# Mutating a minibinder against a phage head-to-tail stopper

A tyrosine on one strand of the target, the head-to-tail stopper from Caudoviricetes, offered a binder both an aromatic ring to lean on and a hydroxyl to hydrogen-bond with.

Target sequence: MITPYKGRHIGPRTPVFAYRNLHNGKWSLRAEAGQHKGKVIGHADSVALIDCQLKVSESGRQRVIAEQKKNVHAGVVGTIVRDFDPRPYDWEGEYARKLSYNPYKAPTFTVDGDSVGYATMVHLADDGKAYAYGAVR

Starting minibinder, 80 residues: MTEEDVVFTLLDHGIDVDELFDNEDEGYLRAFERVLRRLARDPELLAGLEALFERVDFPEEREDERRAYRRALRRARRRQ

A model of the two together, with the target as the first chain:
Amino acid sequence: MITPYKGRHIGPRTPVFAYRNLHNGKWSLRAEAGQHKGKVIGHADSVALIDCQLKVSESGRQRVIAEQKKNVHAGVVGTIVRDFDPRPYDWEGEYARKLSYNPYKAPTFTVDGDSVGYATMVHLADDGKAYAYGAVR
Amino acid sequence: MTEEDVVFTLLDHGIDVDELFDNEDEGYLRAFERVLRRLARDPELLAGLEALFERVDFPEEREDERRAYRRALRRARRRQ
Repeated sequence: MITPYKGRHIGPRTPVFAYRNLHNGKWSLRAEAGQHKGKVIGHADSVALIDCQLKVSESGRQRVIAEQKKNVHAGVVGTIVRDFDPRPYDWEGEYARKLSYNPYKAPTFTVDGDSVGYATMVHLADDGKAYAYGAVR
Repeated sequence: MTEEDVVFTLLDHGIDVDELFDNEDEGYLRAFERVLRRLARDPELLAGLEALFERVDFPEEREDERRAYRRALRRARRRQ
């Protein structure tokens, strides 16, 4: 469920930058286009995004390593998919693959240990975990 | 510097980025300005933040809010 923020309309194909909000335990959805570009348009317990670019702030990563403190410095740019229904993490006959990020082990997201910067679809789950579907590269 | 990098940098310094360019509370604006003074020494960051600000649509009834953010950014630029 995506909860609109400040009464903003959330279109079915809205490009967003999604990142974890540690204060409310949800995913913040910042609009990448349209009249609300640059502002948060909603918060989601879980959300599916397509045509995804996987983003890591290298400066944020380096700060985490140097200072050994947790911060949010990674997220996903993609387009919202309305009506996503992930039945047992199996989408269109393909298995979900864990989309992992550990700043101490790699400068990027990984799938099965391989560096990835793009995924056809990403499911950002309600426990803060992420899963890739379709092609990754 | 990308918009994502700017957002994450501000978040790392304690700014509630869900409210960035979207909150007119005096306390929030003061915290934003305080962080901005510390970060103004990074011209790439400041340029990225200014670019993000210029793309944000402020309704006419929020003109005072827009002016407050613009003033904060101009003050930060003078410290470069």

Structures and outcomes alike were computed rather than measured, with each effect drawn from comparing predicted interfaces.

That tyrosine, target Y19, lay beside target F17. The starting binder laid its first helix across both, and the acidic loop that followed reached target K6 and R8. Each step mutated the best binder so far, called the reference, and was compared with it.

## Step 1: V7I/F8L

Under V7I/F8L, predicted binding to the target was greatly improved. Both positions lay in the first helix. Isoleucine kept valine's contacts with target F17 and R30 and also reached Y19. Leucine stayed against target F17, H73 and A74, but exchanged Y19, S57 and V72 for K55 and V56. Binder L11 shifted from target V72 to Y19 and H73.

The aliphatic pair may have seated the helix better on the aromatic surface, though neither mutation could be credited alone. This variant became the reference.

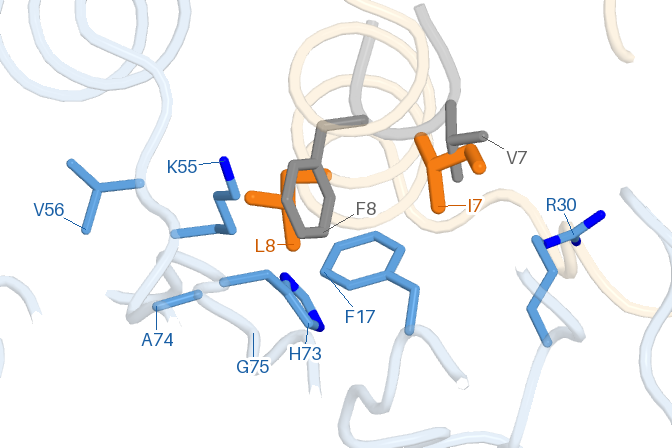
V7I and F8L beside target F17, R30, V56 and H73, with old side chains gray, new ones orange and target residues blue. These views use one predicted model apiece and draw its polar contacts as dashes; the text goes by what most predictions agree on, which may be fewer bonds.

## Step 2: N23Q/L45V

N23Q/L45V yielded a binder predicted to grip far less firmly than the reference. Loop position 23 went from grazing target K6 to grazing K39, and position 45, in the third helix, had no lasting target contact either way. Salt bridges appeared elsewhere, but binder V17 and D22 lost backbone hydrogen bonds to target R30 and K6. The mutated residues' own contacts did not explain the drop. The pair was discarded.

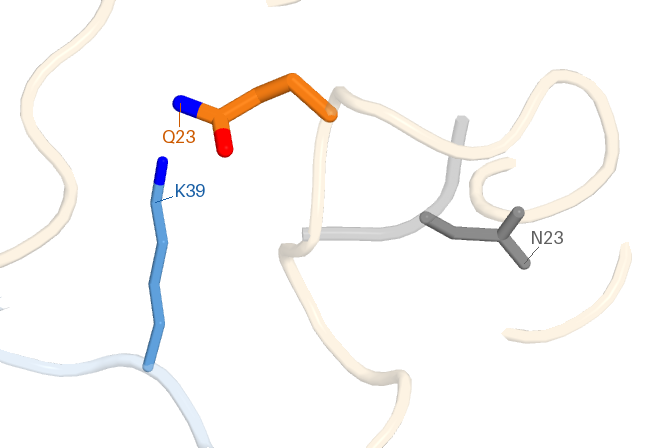
N23Q near target K39, with the old binder overlaid on the new pose.

## Step 3: E4R/D16I

With E4R/D16I applied, binding was expected to weaken sharply. In the reference, helix residue E4 rested on target F17 and V77, and loop residue D16 on target H23. The variant could not be placed reliably, so its contacts were unknown. Arginine might have eased repulsion from nearby target E32, but the pair showed no benefit and was dropped.

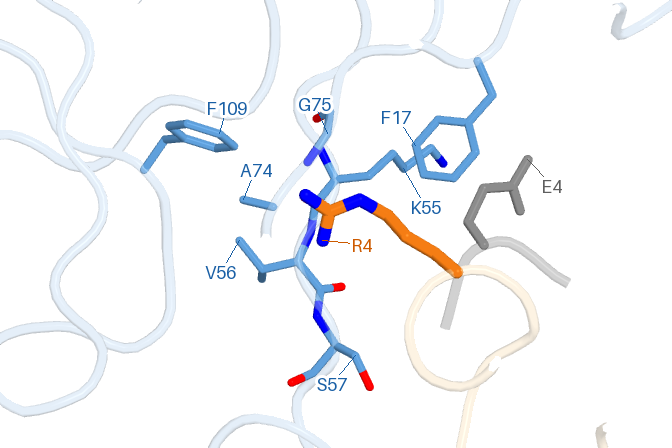
E4R near target F17, K55 and V56, with the variant overlaid on the reference pose.

## Step 4: E4D/E24L

The predicted effect of E4D/E24L was much weaker binding. Aspartate kept the charge at binder position 4 but shortened the chain that had lain on target F17. Leucine removed a loop acid that had skimmed target K6. No dependable bound arrangement emerged, so lost reach and lost charge attraction were only possible causes. The reference stayed.

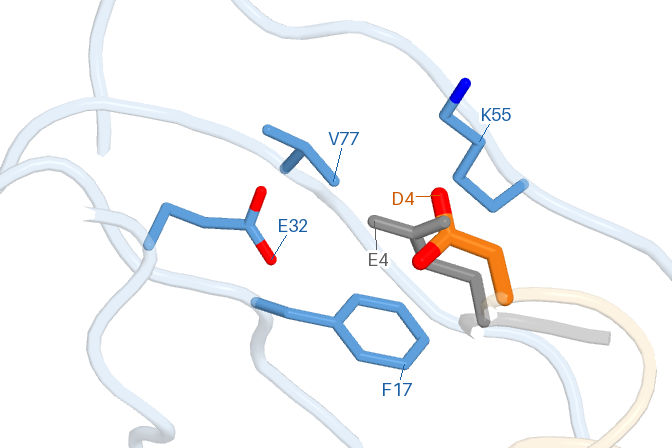
E4D near target F17, E32, K55 and V77, superimposed on the reference pose.

## Step 5: I15M/V17L

Computed binding strength for I15M/V17L seemed far lower than for the reference, which was kept. In the binder loop, I15 had only brushed target H23, while V17 sat against target Y19 and made a backbone hydrogen bond to R30. Replacing these beta-branched residues may have altered the loop's shape, but the variant's placement was too uncertain to tell.

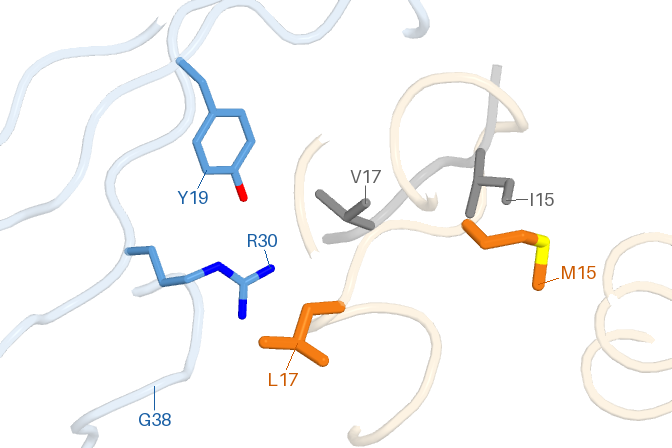
I15M and V17L with target Y19, R30 and G38, overlaid on the reference pose.

## Step 6: D16L/D22N

For D16L/D22N, the prediction came down to this: it bound much worse. Binder D16 had touched target H23, and binder D22 had formed salt bridges with target K6 and R8. Neutral asparagine cannot supply that charge pairing, a plausible cost, although the leucine may also have mattered. The complex had no trustworthy geometry, and neither mutation was kept.

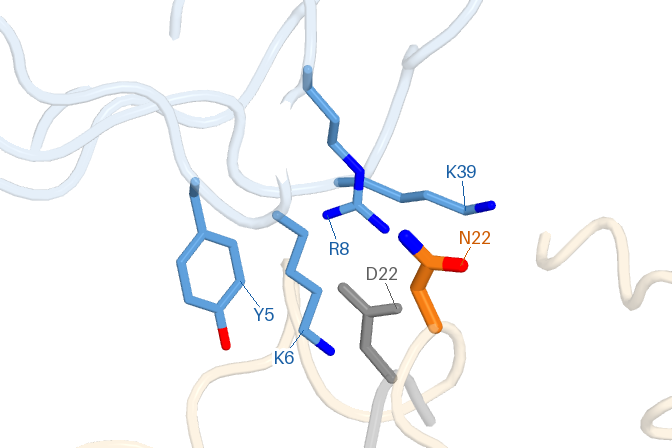
D22N near target Y5, K6, R8 and K39, superimposed on the reference pose.

## Step 7: L8Y/L11W

Modelled binding under L8Y/L11W was severely impaired. Binder L8 had nestled among target F17, K55, V56, H73 and A74, with binder L11 against target Y19 and H73. The larger aromatic side chains may have crowded this face of the helix, though no reliable docking was available to confirm it. Both leucines stayed.

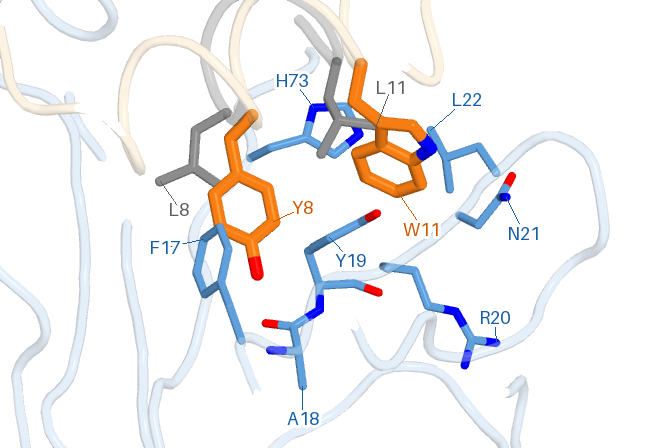
L8Y and L11W near target F17, Y19 and H73, overlaid on the reference pose.

## Step 8: T9D/E24D

T9D/E24D gave a binder predicted to hold the target more firmly than the reference did. In the first helix, T9 had scarcely met target S57 and R63, whereas D9 hydrogen-bonded to target S57 and S59. In the loop, D24 turned a glancing contact with target K6 into a salt bridge. Binder D16 also gained a hydrogen bond to target N21.

Short carboxylates apparently suited the serine hydroxyls and the lysine, although their separate contributions were unresolved. This variant became the reference.

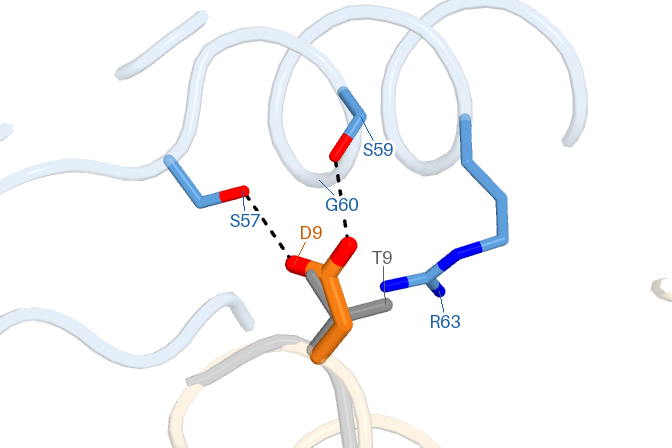
T9D beside target S57, S59, G60 and R63.

## Step 9: D9H/D12F

Once D9H/D12F was applied, the hold on the target was expected to loosen greatly. Histidine kept the hydrogen bond to target S59 and touched G60, but lost the bond to S57. Phenylalanine met target V64, giving up aspartate's contact with V72 and its hydrogen bonds to H73. The new packing along the helix seemingly failed to replace those polar links, and the reference stood.

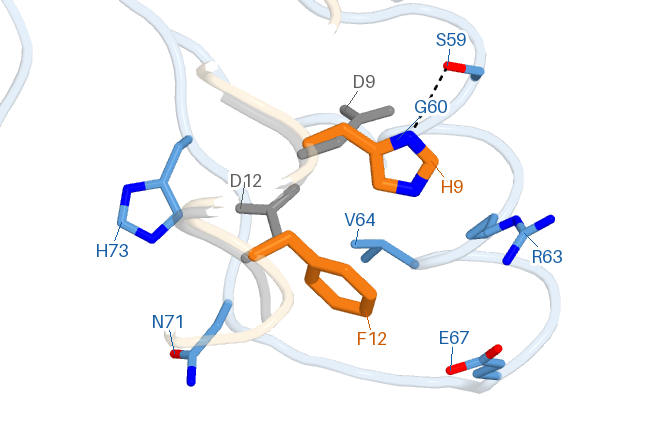
D9H and D12F among target S59, G60, V64 and H73.

## Step 10: L8F/D16E

The expected effect of L8F/D16E was a large loss of binding. Restored at position 8, phenylalanine reached target V72 instead of V56, and binder D9 lost its hydrogen bond to target S57. The longer acid at position 16 lost the bond to target N21 and only skimmed H23. Either increase in size could have disturbed the fit. Neither was retained.

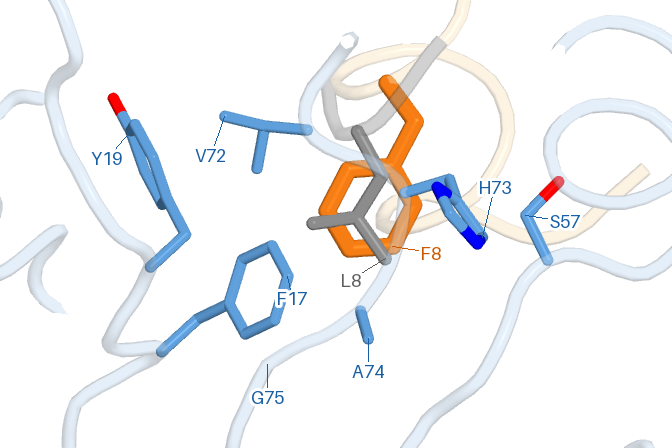
L8F among target F17, Y19, S57, V72 and H73.

## Step 11: L8F/L11Y

Predicted affinity for L8F/L11Y appeared far below that of the reference, which remained in place. Phenylalanine again lacked leucine's contact with target V56, while tyrosine left target Y19 and H73 for H23. Binder I7 lost target Y19, and binder D9 lost its bond to target S57. As in step 7, added rings seemed a poor match for this surface.

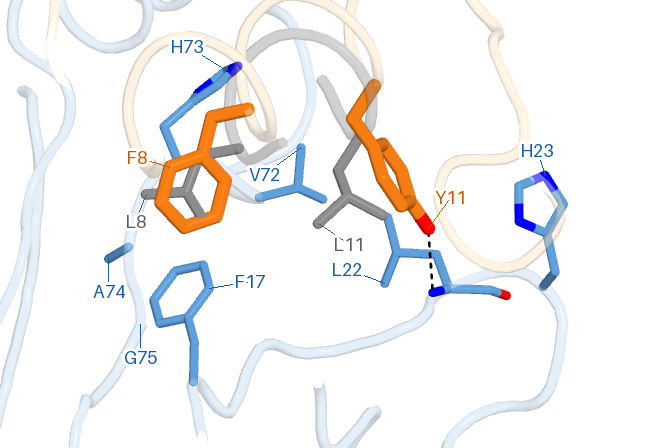
L8F and L11Y with target F17, H23, H73 and A74.

## Step 12: L11M/D22Q

The computed verdict on L11M/D22Q was much poorer binding. Methionine kept target Y19 but traded H73 for V72. Glutamine preserved the backbone hydrogen bond to target K6 and hydrogen-bonded to R8, yet the salt bridges at position 22 vanished, as did that of binder D24. This suggested that the loop needed charge here, though methionine's share was unknown. The pair was set aside.

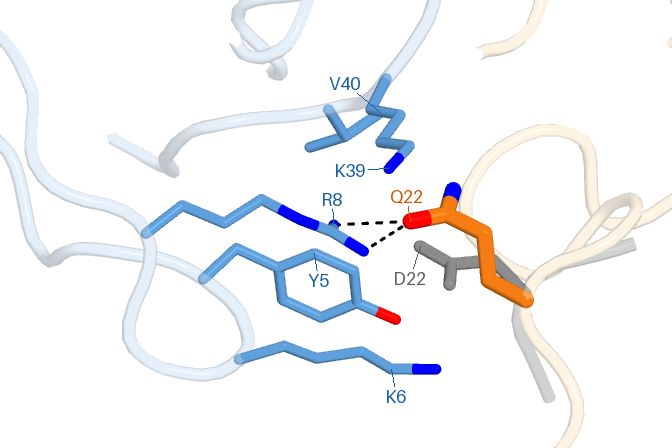
D22Q beside target Y5, K6, R8 and K39.

## Step 13: L8R/V17I

Under L8R/V17I, predicted binding was heavily impaired. Arginine put a long, charged side chain where leucine had met target F17, V56 and A74, and isoleucine enlarged the loop residue lying on target Y19. Burying a charge was a plausible penalty, but the variant had no credible placement to inspect. The reference was unchanged.

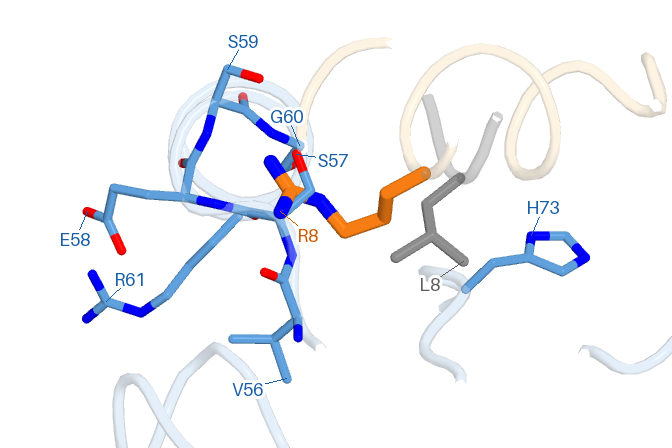
L8R near target V56, S57 and H73, overlaid on the reference pose.

## Step 14: E4R/G14D

E4R/G14D produced a binder modelled as gripping much less firmly than the reference. Binder E4 had leaned on target F17, and G14, just past the helix, had made a backbone hydrogen bond to target H23. Glycine may have allowed a turn that aspartate resisted, but E4R had also been part of the step 3 loss. The new contacts were uncertain, and both mutations were dropped.

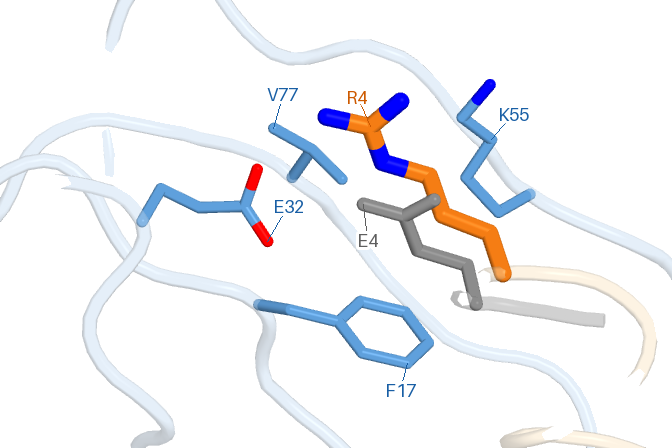
E4R near target F17, E32, K55 and V77, superimposed on the reference pose.

## Step 15: D9W/D18S

With D9W/D18S in place, binding was predicted to fall steeply. Binder D18 had hydrogen-bonded to target Y19, N21, S28 and H43, a network that a small serine could hardly span. Tryptophan removed the carboxylate that had engaged target S57 and S59. Either loss could explain why no convincing complex formed in the prediction. The reference held.

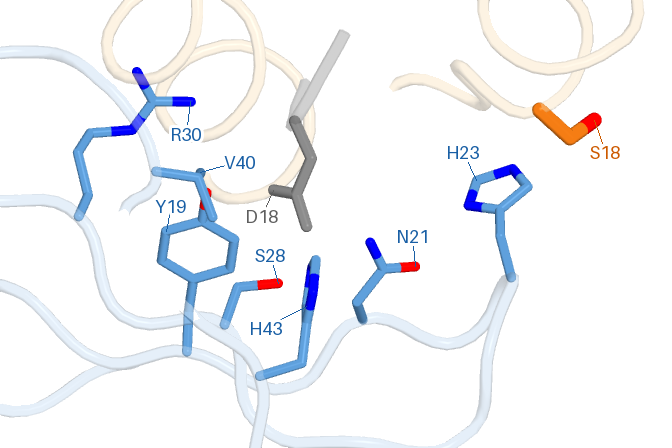
D18S among target Y19, N21, S28 and H43, overlaid on the reference pose.

## Step 16: L8S/D9Q

The modelled consequence of L8S/D9Q was far weaker binding. Serine removed most of the nonpolar bulk that had met target F17, V56 and A74, while glutamine put a longer, neutral group in place of the acid facing target S57 and S59. With the variant's position unresolved, both remained possible causes. Neither was carried forward.

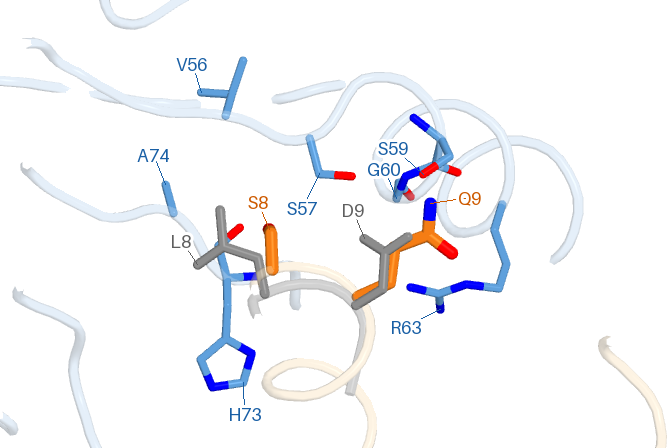
L8S and D9Q near target V56, S57, S59 and H73, superimposed on the reference pose.

## Step 17: G14A/D22E

Predicted binding for G14A/D22E looked much weaker than for the reference. Alanine added a methyl group where the binder backbone had bonded to target H23. Glutamate kept the charge that had paired with target K6 and R8 but lengthened its reach. Even these modest mutations left no reliable bound structure, hinting at tight geometric demands on the loop. They were not kept.

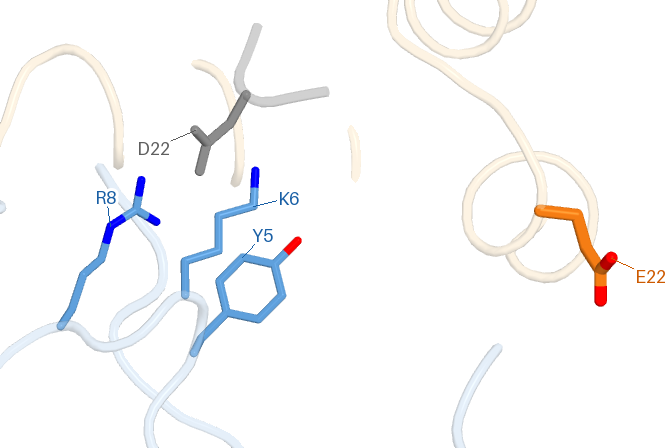
D22E near target Y5, K6 and R8, overlaid on the reference pose.

## The resulting design

The best design overall was the step 8 variant, carrying V7I/F8L/T9D/E24D. It was predicted to bind far better than the start, and its interface was modelled with confidence.

Final sequence: MTEEDVILDLLDHGIDVDELFDNDDEGYLRAFERVLRRLARDPELLAGLEALFERVDFPEEREDERRAYRRALRRARRRQ

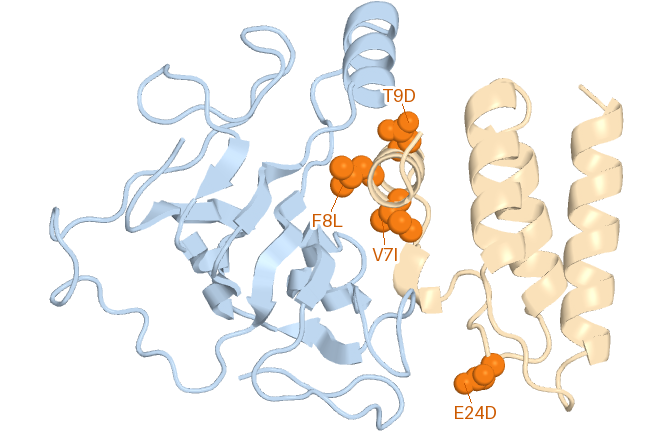
The whole final complex, with the target pale blue, the binder pale orange and side chains that differ from the start as orange spheres.

## What this target wanted from a binder

On the binder's first helix, the predictions favored medium-sized aliphatic side chains, with I7, L8 and L11 covering target F17, Y19 and H73. Beside them they favored short acids: D9 for target S57 and S59, and D12 for target H73.

In the binder loop, they favored glycine at 14 and valine at 17, both making backbone hydrogen bonds. Aspartates supplied the rest: D16 for target N21, D18 for the polar cluster around target Y19, D22 for target K6 and R8, and D24 for target K6.

The predictions disfavored variants with aromatic residues at binder positions 8 or 11, arginine or serine at 8, substitutions at 4, 14 or 17, or interface aspartates neutralized or lengthened. Because every mutation came with a partner, these preferences were inferred from pairs, and no single mutation's effect was isolated.